Sequence changes in a minibinder against a histidine kinase

The target is a histidine kinase from unclassified Deltaproteobacteria.

Target sequence: MVDSLDVIIVDDDPVVCNVIAMMIKLFYSWGQVYTFTKAEEAVSFCRKRKSSLAIFVLDVFLEEETGFGFLEAIVDRYPLAYQDTIIVTGNVSEDVINMCVASNITYLIEKPIRPYTLQMAVRAIVAKYIKFAKKILQDPVLAKSIDAF

Starting minibinder sequence: NKRAAIRLAFRILAVILNILKKEVEENGDDEEVEMAEEAAEAFDKFDEEKLEELLDDEDIDDEEFEERIAELADDPNFQIFLKFLRYRLRKQ

Predicted complex (target, then binder):
Amino acid sequence: MVDSLDVIIVDDDPVVCNVIAMMIKLFYSWGQVYTFTKAEEAVSFCRKRKSSLAIFVLDVFLEEETGFGFLEAIVDRYPLAYQDTIIVTGNVSEDVINMCVASNITYLIEKPIRPYTLQMAVRAIVAKYIKFAKKILQDPVLAKSIDAF
Amino acid sequence: NKRAAIRLAFRILAVILNILKKEVEENGDDEEVEMAEEAAEAFDKFDEEKLEELLDDEDIDDEEFEERIAELADDPNFQIFLKFLRYRLRKQ
């Protein structure tokens, strides 16, 4: 079965969830967009999906855990979770930056979220997938291509 | 773990096929749409009939697994899928 690349949004504020979802739906056609205001519900949903790939858009500060804690709860099922995550925050601090660097998260956006900034981050993640396909066509050893991600 | 890496690679390829198929549906001509549909059907058959069975076979060792994976490169459905990828991802 051909897999969709769904977008999973987790933010305590349902208005923020809806705004992010609307921004993504304006340009994104390669999967469904899901929103969650509770991290535990998002974890349960992610663990029940057949697919092991998704784009995550995560608030740093959630009610009972962080967006980083959410990622730790699902990384066993989503091997690329950290590389496919866009962190959003109301306040970019040295602690948030250090956590992103330590986790190999490249995409950090300060609220209020500008639509083209979010679009560029999502497109960059998709472009990584396309680059992987190009490497597979050039490299006869399939397993070596996975390390290029 | 070799099995996990290959499973991930093919899940990534499935996503890429979906992306390219949707681009063709929006921007391609009828012939390109038919090619994309054929590639998607071929990949699904390959995945279900060959790849999932091999990845779920816990009774074979890593050397046999690598041999079986290499043999799948000649699968007609996998080749149809690769033909579409080569077509869409060639430099412009």
């Amino acid at each position: 079965m051909v897999d969709s690349l769904d977008v999973i949004i987790v933010d305590d504020d349902p208005v923020v969830c809806n705004v992010i979802a609307m921004m993504i739906k304006l340009f994104y056609s390669w999967g469904q967009v899901y929103t969650f205001t509770k991290a535990e519900e998002a974890v349960s949903f992610c663990r029940k999906r057949k697919s092991s790939l998704a784009i995550f858009v995560l608030d740093v500060f959630l009610e009972e855990e962080t967006g980083f804690g959410f990622l730790e709860a699902i990384v066993d099922r989503y091997p690329l979770a950290y590389q496919d995550t866009i962190i959003v925050t109301g306040n970019v601090s040295e602690d948030v930056i250090n956590m992103c660097v330590a986790s190999n998260i490249t995409y950090l956006i300060e609220k209020p979220i500008r639509p083209y900034t979010l679009q560029m981050a999502v497109r960059a993640i998709v472009a990584k997938y396309i680059k992987f396909a190009k490497k597979i066509l050039q490299d006869p050893v399939l397993a070596k291509s996975i390390d290029a991600f | 773990n070799k099995r996990a890496a290959i499973r991930l690679a093919f899940r990534i390829l499935a996503v890429i096929l979906n992306i390219l198929k949707k681009e063709v549906e929006e921007n391609g001509d009828d012939e390109e749409v038919e090619m994309a549909e054929e590639a998607a059907e071929a990949f699904d058959k390959f995945d279900e009939e060959k790849l999932e069975e091999l990845l779920d076979d816990e009774d074979i060792d890593d050397e046999e697994f690598e041999e079986r994976i290499a043999e799948l490169a000649d699968d007609p459905n996998f080749q149809i899928f690769l033909k579409f990828l080569r077509y869409r991802l060639r430099k412009q």

All structures and outcomes described here are computed predictions, and none has been checked by experiment.

The Leu20Lys change, in binder helix 1, ranks about level with the starting design, which remains the parent. Leucine only grazes target Ile130, and lysine makes no lasting target contact, suggesting that this position contributes little to the interface.

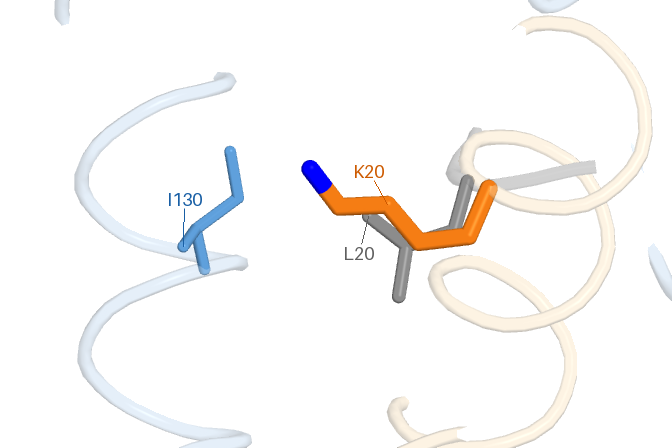
Leu20Lys beside target Ile130, with the old side chain in gray, the new one in orange and the target in blue. Dashes in these pictures mark polar contacts in a single prediction; the text counts only contacts that most of the models share.

Ile12Tyr, also in helix 1, is predicted to weaken binding. Both side chains lie against target Leu80, Tyr129 and Phe132, and tyrosine adds a hydrogen bond to the Tyr129 backbone. The contacts do not explain the decline, although this largely hydrophobic patch may accommodate a compact aliphatic group more easily than a phenol ring.

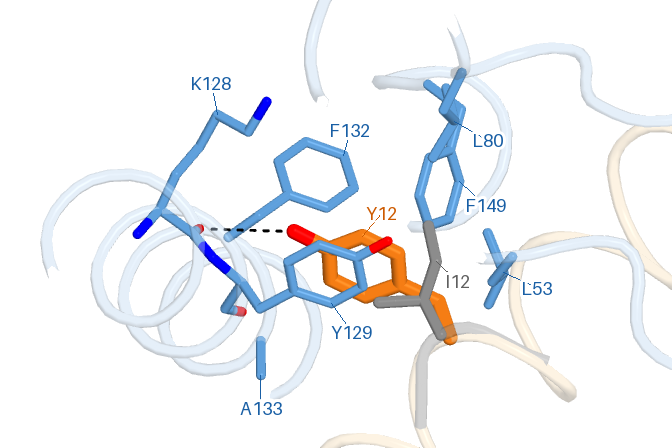
Ile12Tyr among target Leu80, Tyr129 and Phe132.

With Ala73Leu in helix 4, computed binding goes up, and this mutant becomes the parent. Neither residue holds a consistent target contact, so the interface offers no direct explanation. The larger hydrophobic side chain may improve the binder's own packing.

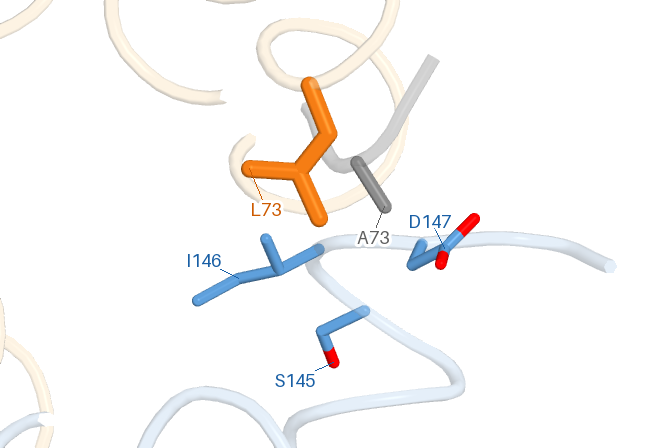
Ala73Leu with target Ser145, Ile146 and Asp147.

Leu73Ile leaves the ranking essentially unchanged, and leucine is kept. Isoleucine reaches target Leu142 and Ser145, yet these new contacts bring no net benefit. Either bulky aliphatic residue appears to serve here.

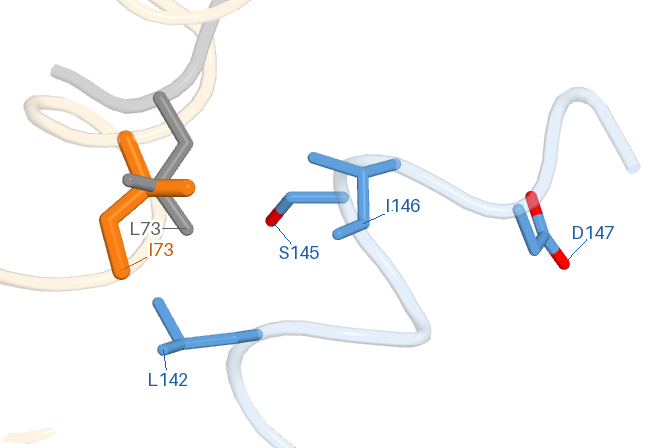
Leu73Ile near target Leu142 and Ser145.

The helix 4 mutant Ile69Tyr ranks higher and is carried forward together with Leu73. Isoleucine had no persistent target contact, whereas tyrosine rests against target Val141 and hydrogen-bonds to its backbone. Binder Ile6, Leu73 and Phe78 also gain contacts with target Ala143, Val141 and Leu142, respectively. The long ring with its polar tip plausibly helps secure this target loop.

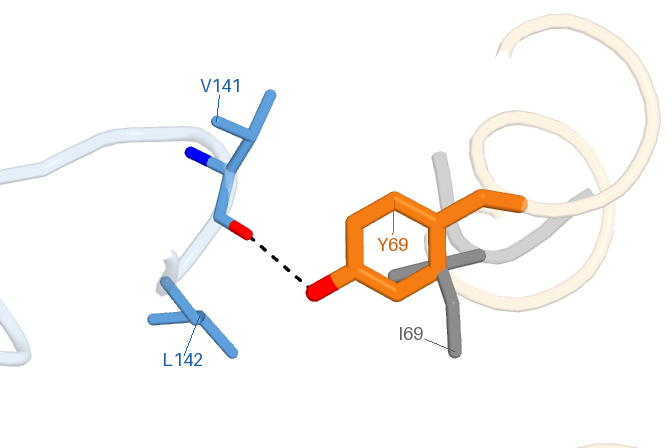
Ile69Tyr beside target Val141 and Leu142.

Computed binding goes down sharply with Leu89Glu in helix 5. Leucine covers target Ile130, Ala133 and Lys134, while glutamate meets only Lys134 and Leu137. A carboxylate probably suits this mostly nonpolar helix face poorly, even with a lysine nearby.

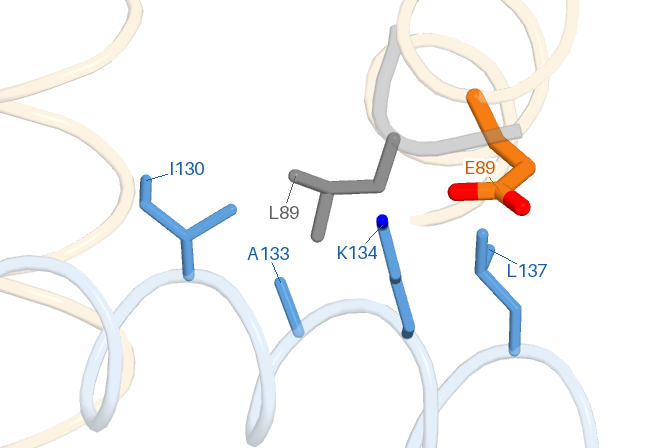
Leu89Glu with target Ile130, Ala133, Lys134 and Leu137.

Leu73Gly is far inferior to the parent by the score. The contact with target Val141 disappears, and binder Ala9 and Ile12 lose target Ile136. Glycine removes the bulk shared by leucine and isoleucine and may also loosen helix 4.

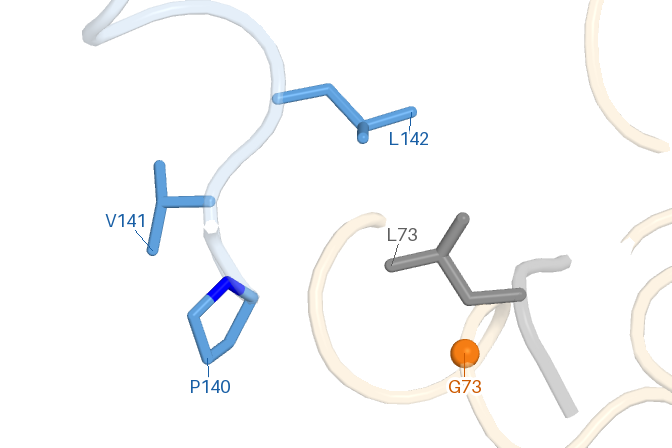
Leu73Gly near target Pro140, Val141 and Leu142.

The Ala9Trp mutant, in helix 1, ranks lower. Alanine sits against target Ile136; tryptophan instead reaches target Phe132, Leu142 and Ala143. Binder Ile6 and Ile12 lose their contacts with target Ala143 and Ile136, respectively, suggesting that the indole disturbs the fit of its neighbours.

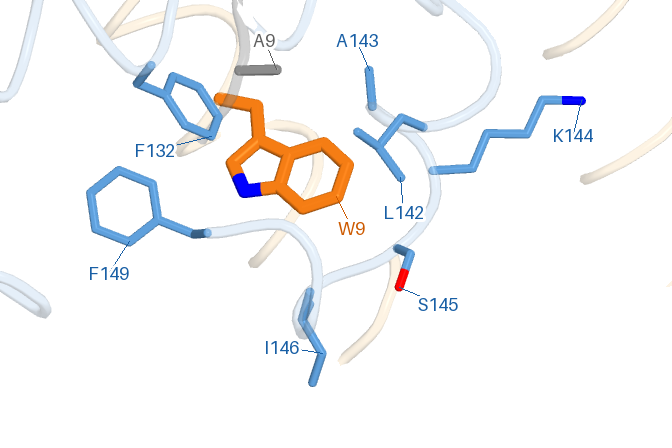
Ala9Trp among target Phe132, Leu142 and Ala143.

Arg11Ile, in the same helix, is predicted to weaken binding greatly. Isoleucine retains the contact with target Leu53 but cannot replace arginine's hydrogen bond to target Ser52. This loop seems to favor a long side chain that combines a nonpolar stem with a polar end.

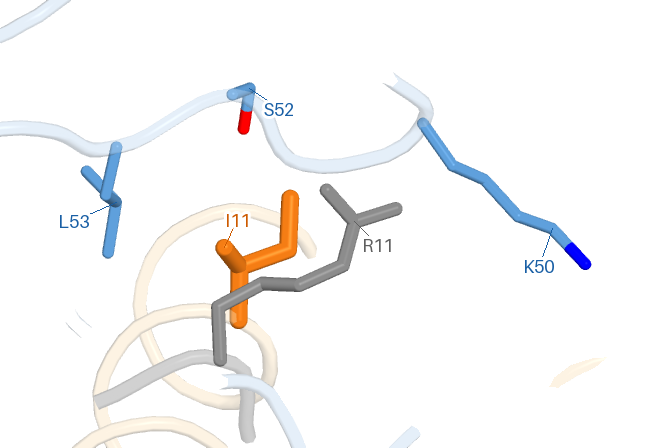
Arg11Ile with target Lys50, Ser52 and Leu53.

Leu89Asn ranks much lower than the parent. Asparagine touches only target Leu137, giving up Ile130, Ala133 and Lys134. Because this neutral residue suffers as glutamate does, lost hydrophobic coverage is a likelier common cause than charge alone.

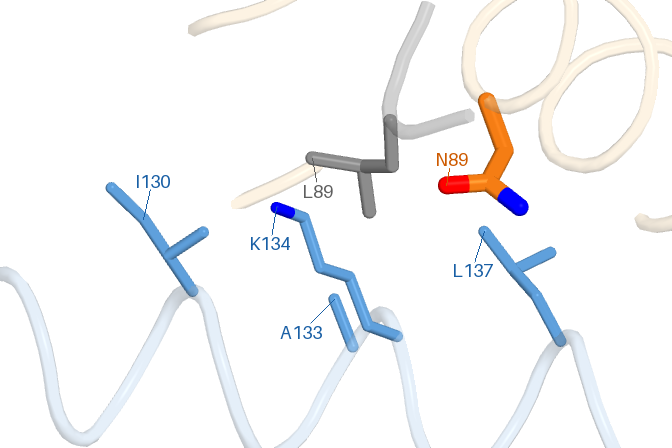
Leu89Asn beside target Ile130, Ala133, Lys134 and Leu137.

With Ala14Tyr in helix 1, computed binding goes down steeply. Alanine lightly brushes target Val2 and Asp3. Tyrosine instead lies against target Met1, which loses its contact with binder Phe43, so the ring may crowd the target's N-terminal segment out of position.

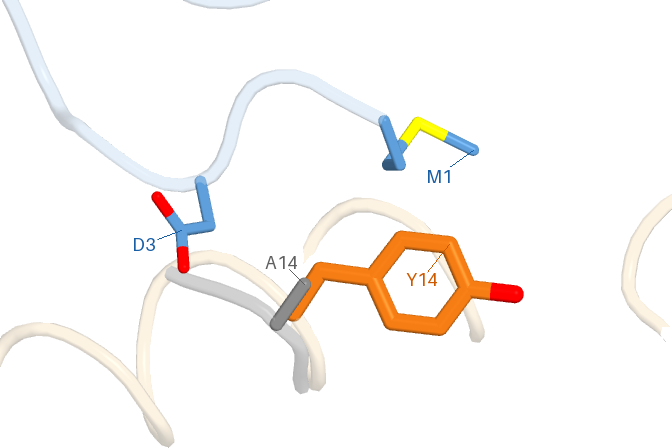
Ala14Tyr near target Met1 and Asp3.

Lys22Met, further along helix 1, is inferior by the score. Methionine lies against target Ser29 and Trp30 but lacks the amino group through which lysine hydrogen-bonds to the Ser29 backbone. Losing that polar tip may contribute, as may the loss of binder Leu89's contacts with target Ile130 and Ala133.

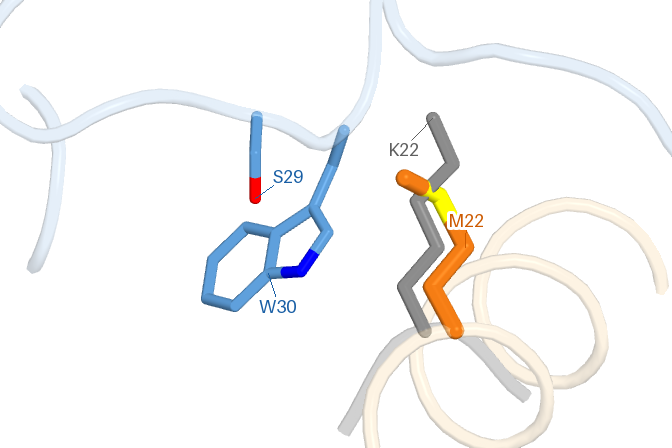
Lys22Met beside target Ser29 and Trp30.

For Leu89Gly, the prediction is much weaker binding. Without a side chain, the position no longer engages target Ile130, Ala133 or Lys134. Since no polar side chain is introduced, the result supports a direct contribution from leucine's packing, although helix 5 may also become more flexible.

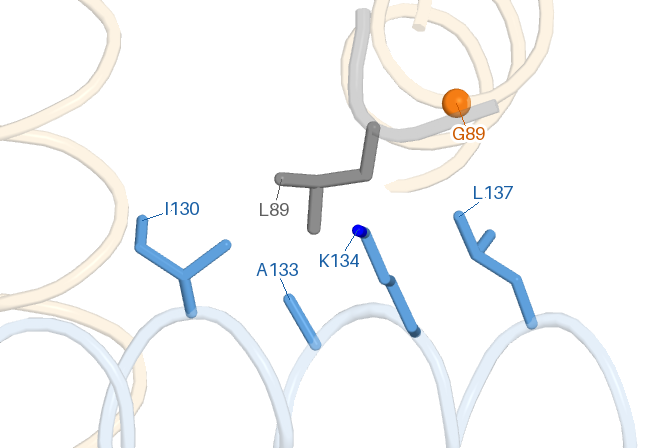
Leu89Gly with target Ile130, Ala133, Lys134 and Leu137.

Ile16Val, in helix 1, is predicted to strengthen binding and joins Tyr69 and Leu73 in the parent. Valine keeps target Tyr129 and Ala133 but gives up Ile130, while binder Ile19 gains target Val126. Trimming one carbon may let the helix settle more comfortably while preserving its hydrophobic face.

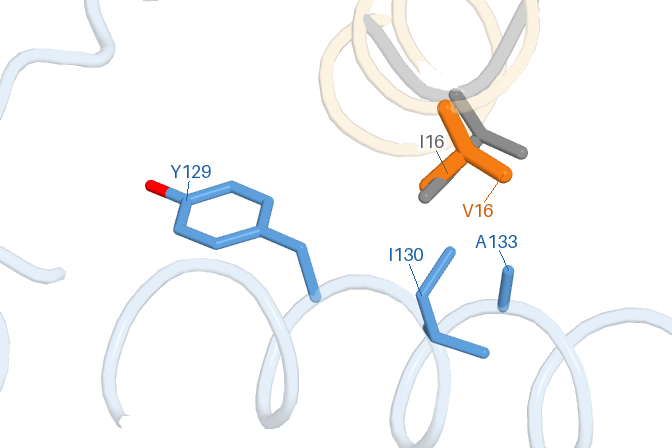
Ile16Val among target Tyr129, Ile130 and Ala133.

Leu89Trp ranks lower than this new parent. Tryptophan retains target Ala133 and Lys134 and adds Leu137, but like the earlier replacements it loses Ile130. Binder Tyr69 also parts from target Val141. Hydrophobicity alone thus seems insufficient at position 89, where size and shape probably matter too.

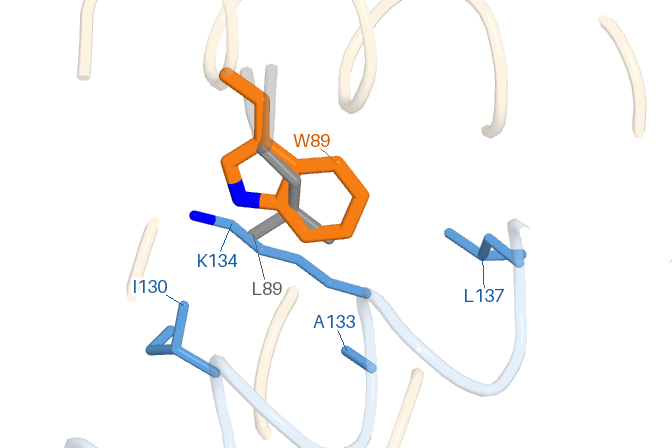
Leu89Trp near target Ile130, Ala133, Lys134 and Leu137.

Computed binding holds roughly steady with Asp44Glu in helix 2, and the change is not retained. Aspartate only skims target Met1 and Val2, whereas the longer glutamate contacts Met1 and hydrogen-bonds to its backbone. Losses elsewhere, including that between binder Ile19 and target Val126, may offset the gain.

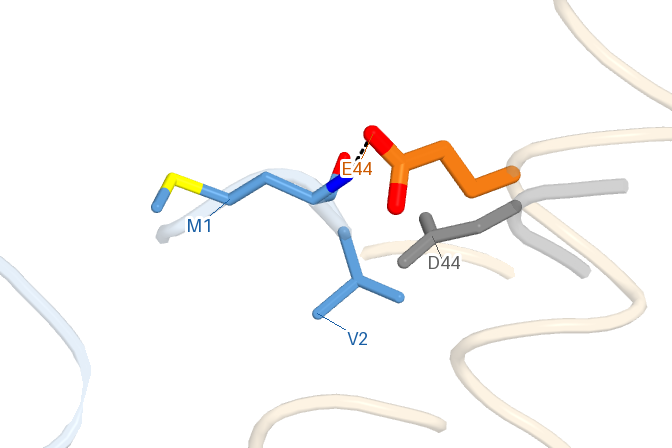
Asp44Glu beside target Met1 and Val2.

Ala40Gly, also in helix 2, is comparable to the parent by the score, so alanine stays. Both residues make only marginal contact with target Val2, suggesting that the methyl group adds little to the interface.

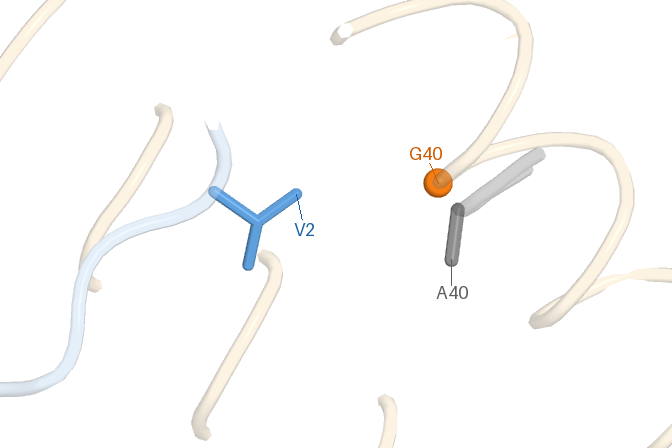
Ala40Gly with target Val2.

The helix 1 mutant Leu17Ile ranks about the same and is not adopted. Both isomers rest against target Val2, which appears to accept either branching pattern.

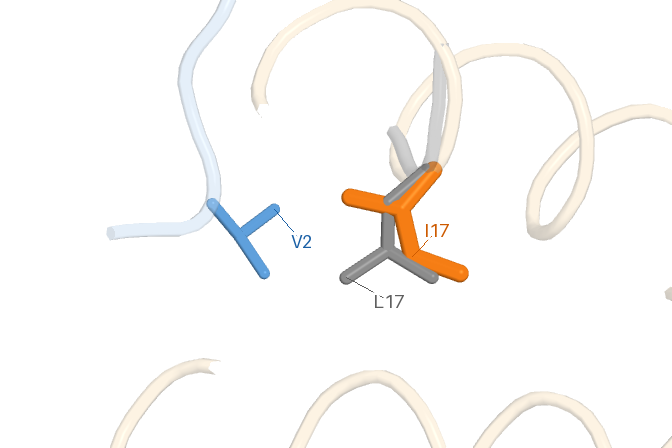
Leu17Ile beside target Val2.

The best design overall is Ile16Val/Ile69Tyr/Ala73Leu. It ranks far higher than the starting design, and its interface is predicted with confidence.

Final sequence: NKRAAIRLAFRILAVVLNILKKEVEENGDDEEVEMAEEAAEAFDKFDEEKLEELLDDEDIDDEEFEERYAELLDDPNFQIFLKFLRYRLRKQ

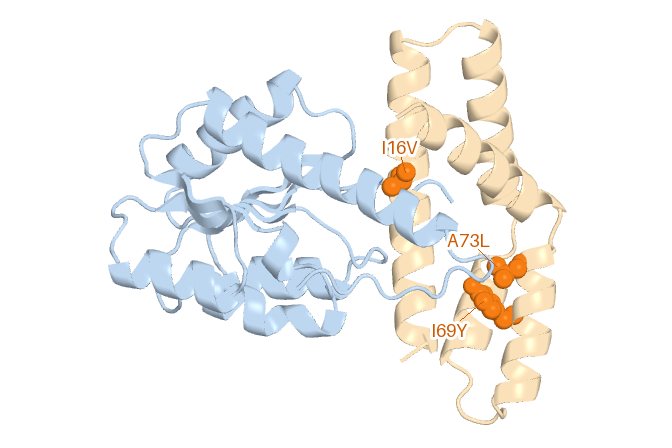
The final complex, with the target in pale blue, the binder in pale orange and the Ile16Val/Ile69Tyr/Ala73Leu side chains as orange spheres.

Against this target, the predictions favor compact aliphatic side chains facing the target helix from Val126 to Leu137. Binder Ile12, Leu13, Val16 and Ile19 supply them from helix 1, with valine preferred to isoleucine at position 16. Binder Leu89 covers target Ile130, Ala133 and Lys134 and outranks every replacement tried. At the target loop around Val141, the favored binder residues are tyrosine at 69, which offers both packing and a hydrogen bond to the backbone, and a bulky aliphatic residue at 73. Near target Ser52 and Ser29, the long, polar-tipped Arg11 and Lys22 of the binder are preferred to the nonpolar alternatives tested.

The predictions argue against large aromatic residues at binder positions 9, 12, 14 and 89, glycine at 73 or 89, and polar residues at 89. Binder positions 17, 20, 40 and 44 tolerate the changes tried without gaining from them. An added contact or hydrogen bond does not by itself raise computed binding, and it appears most useful when the surrounding fit is preserved.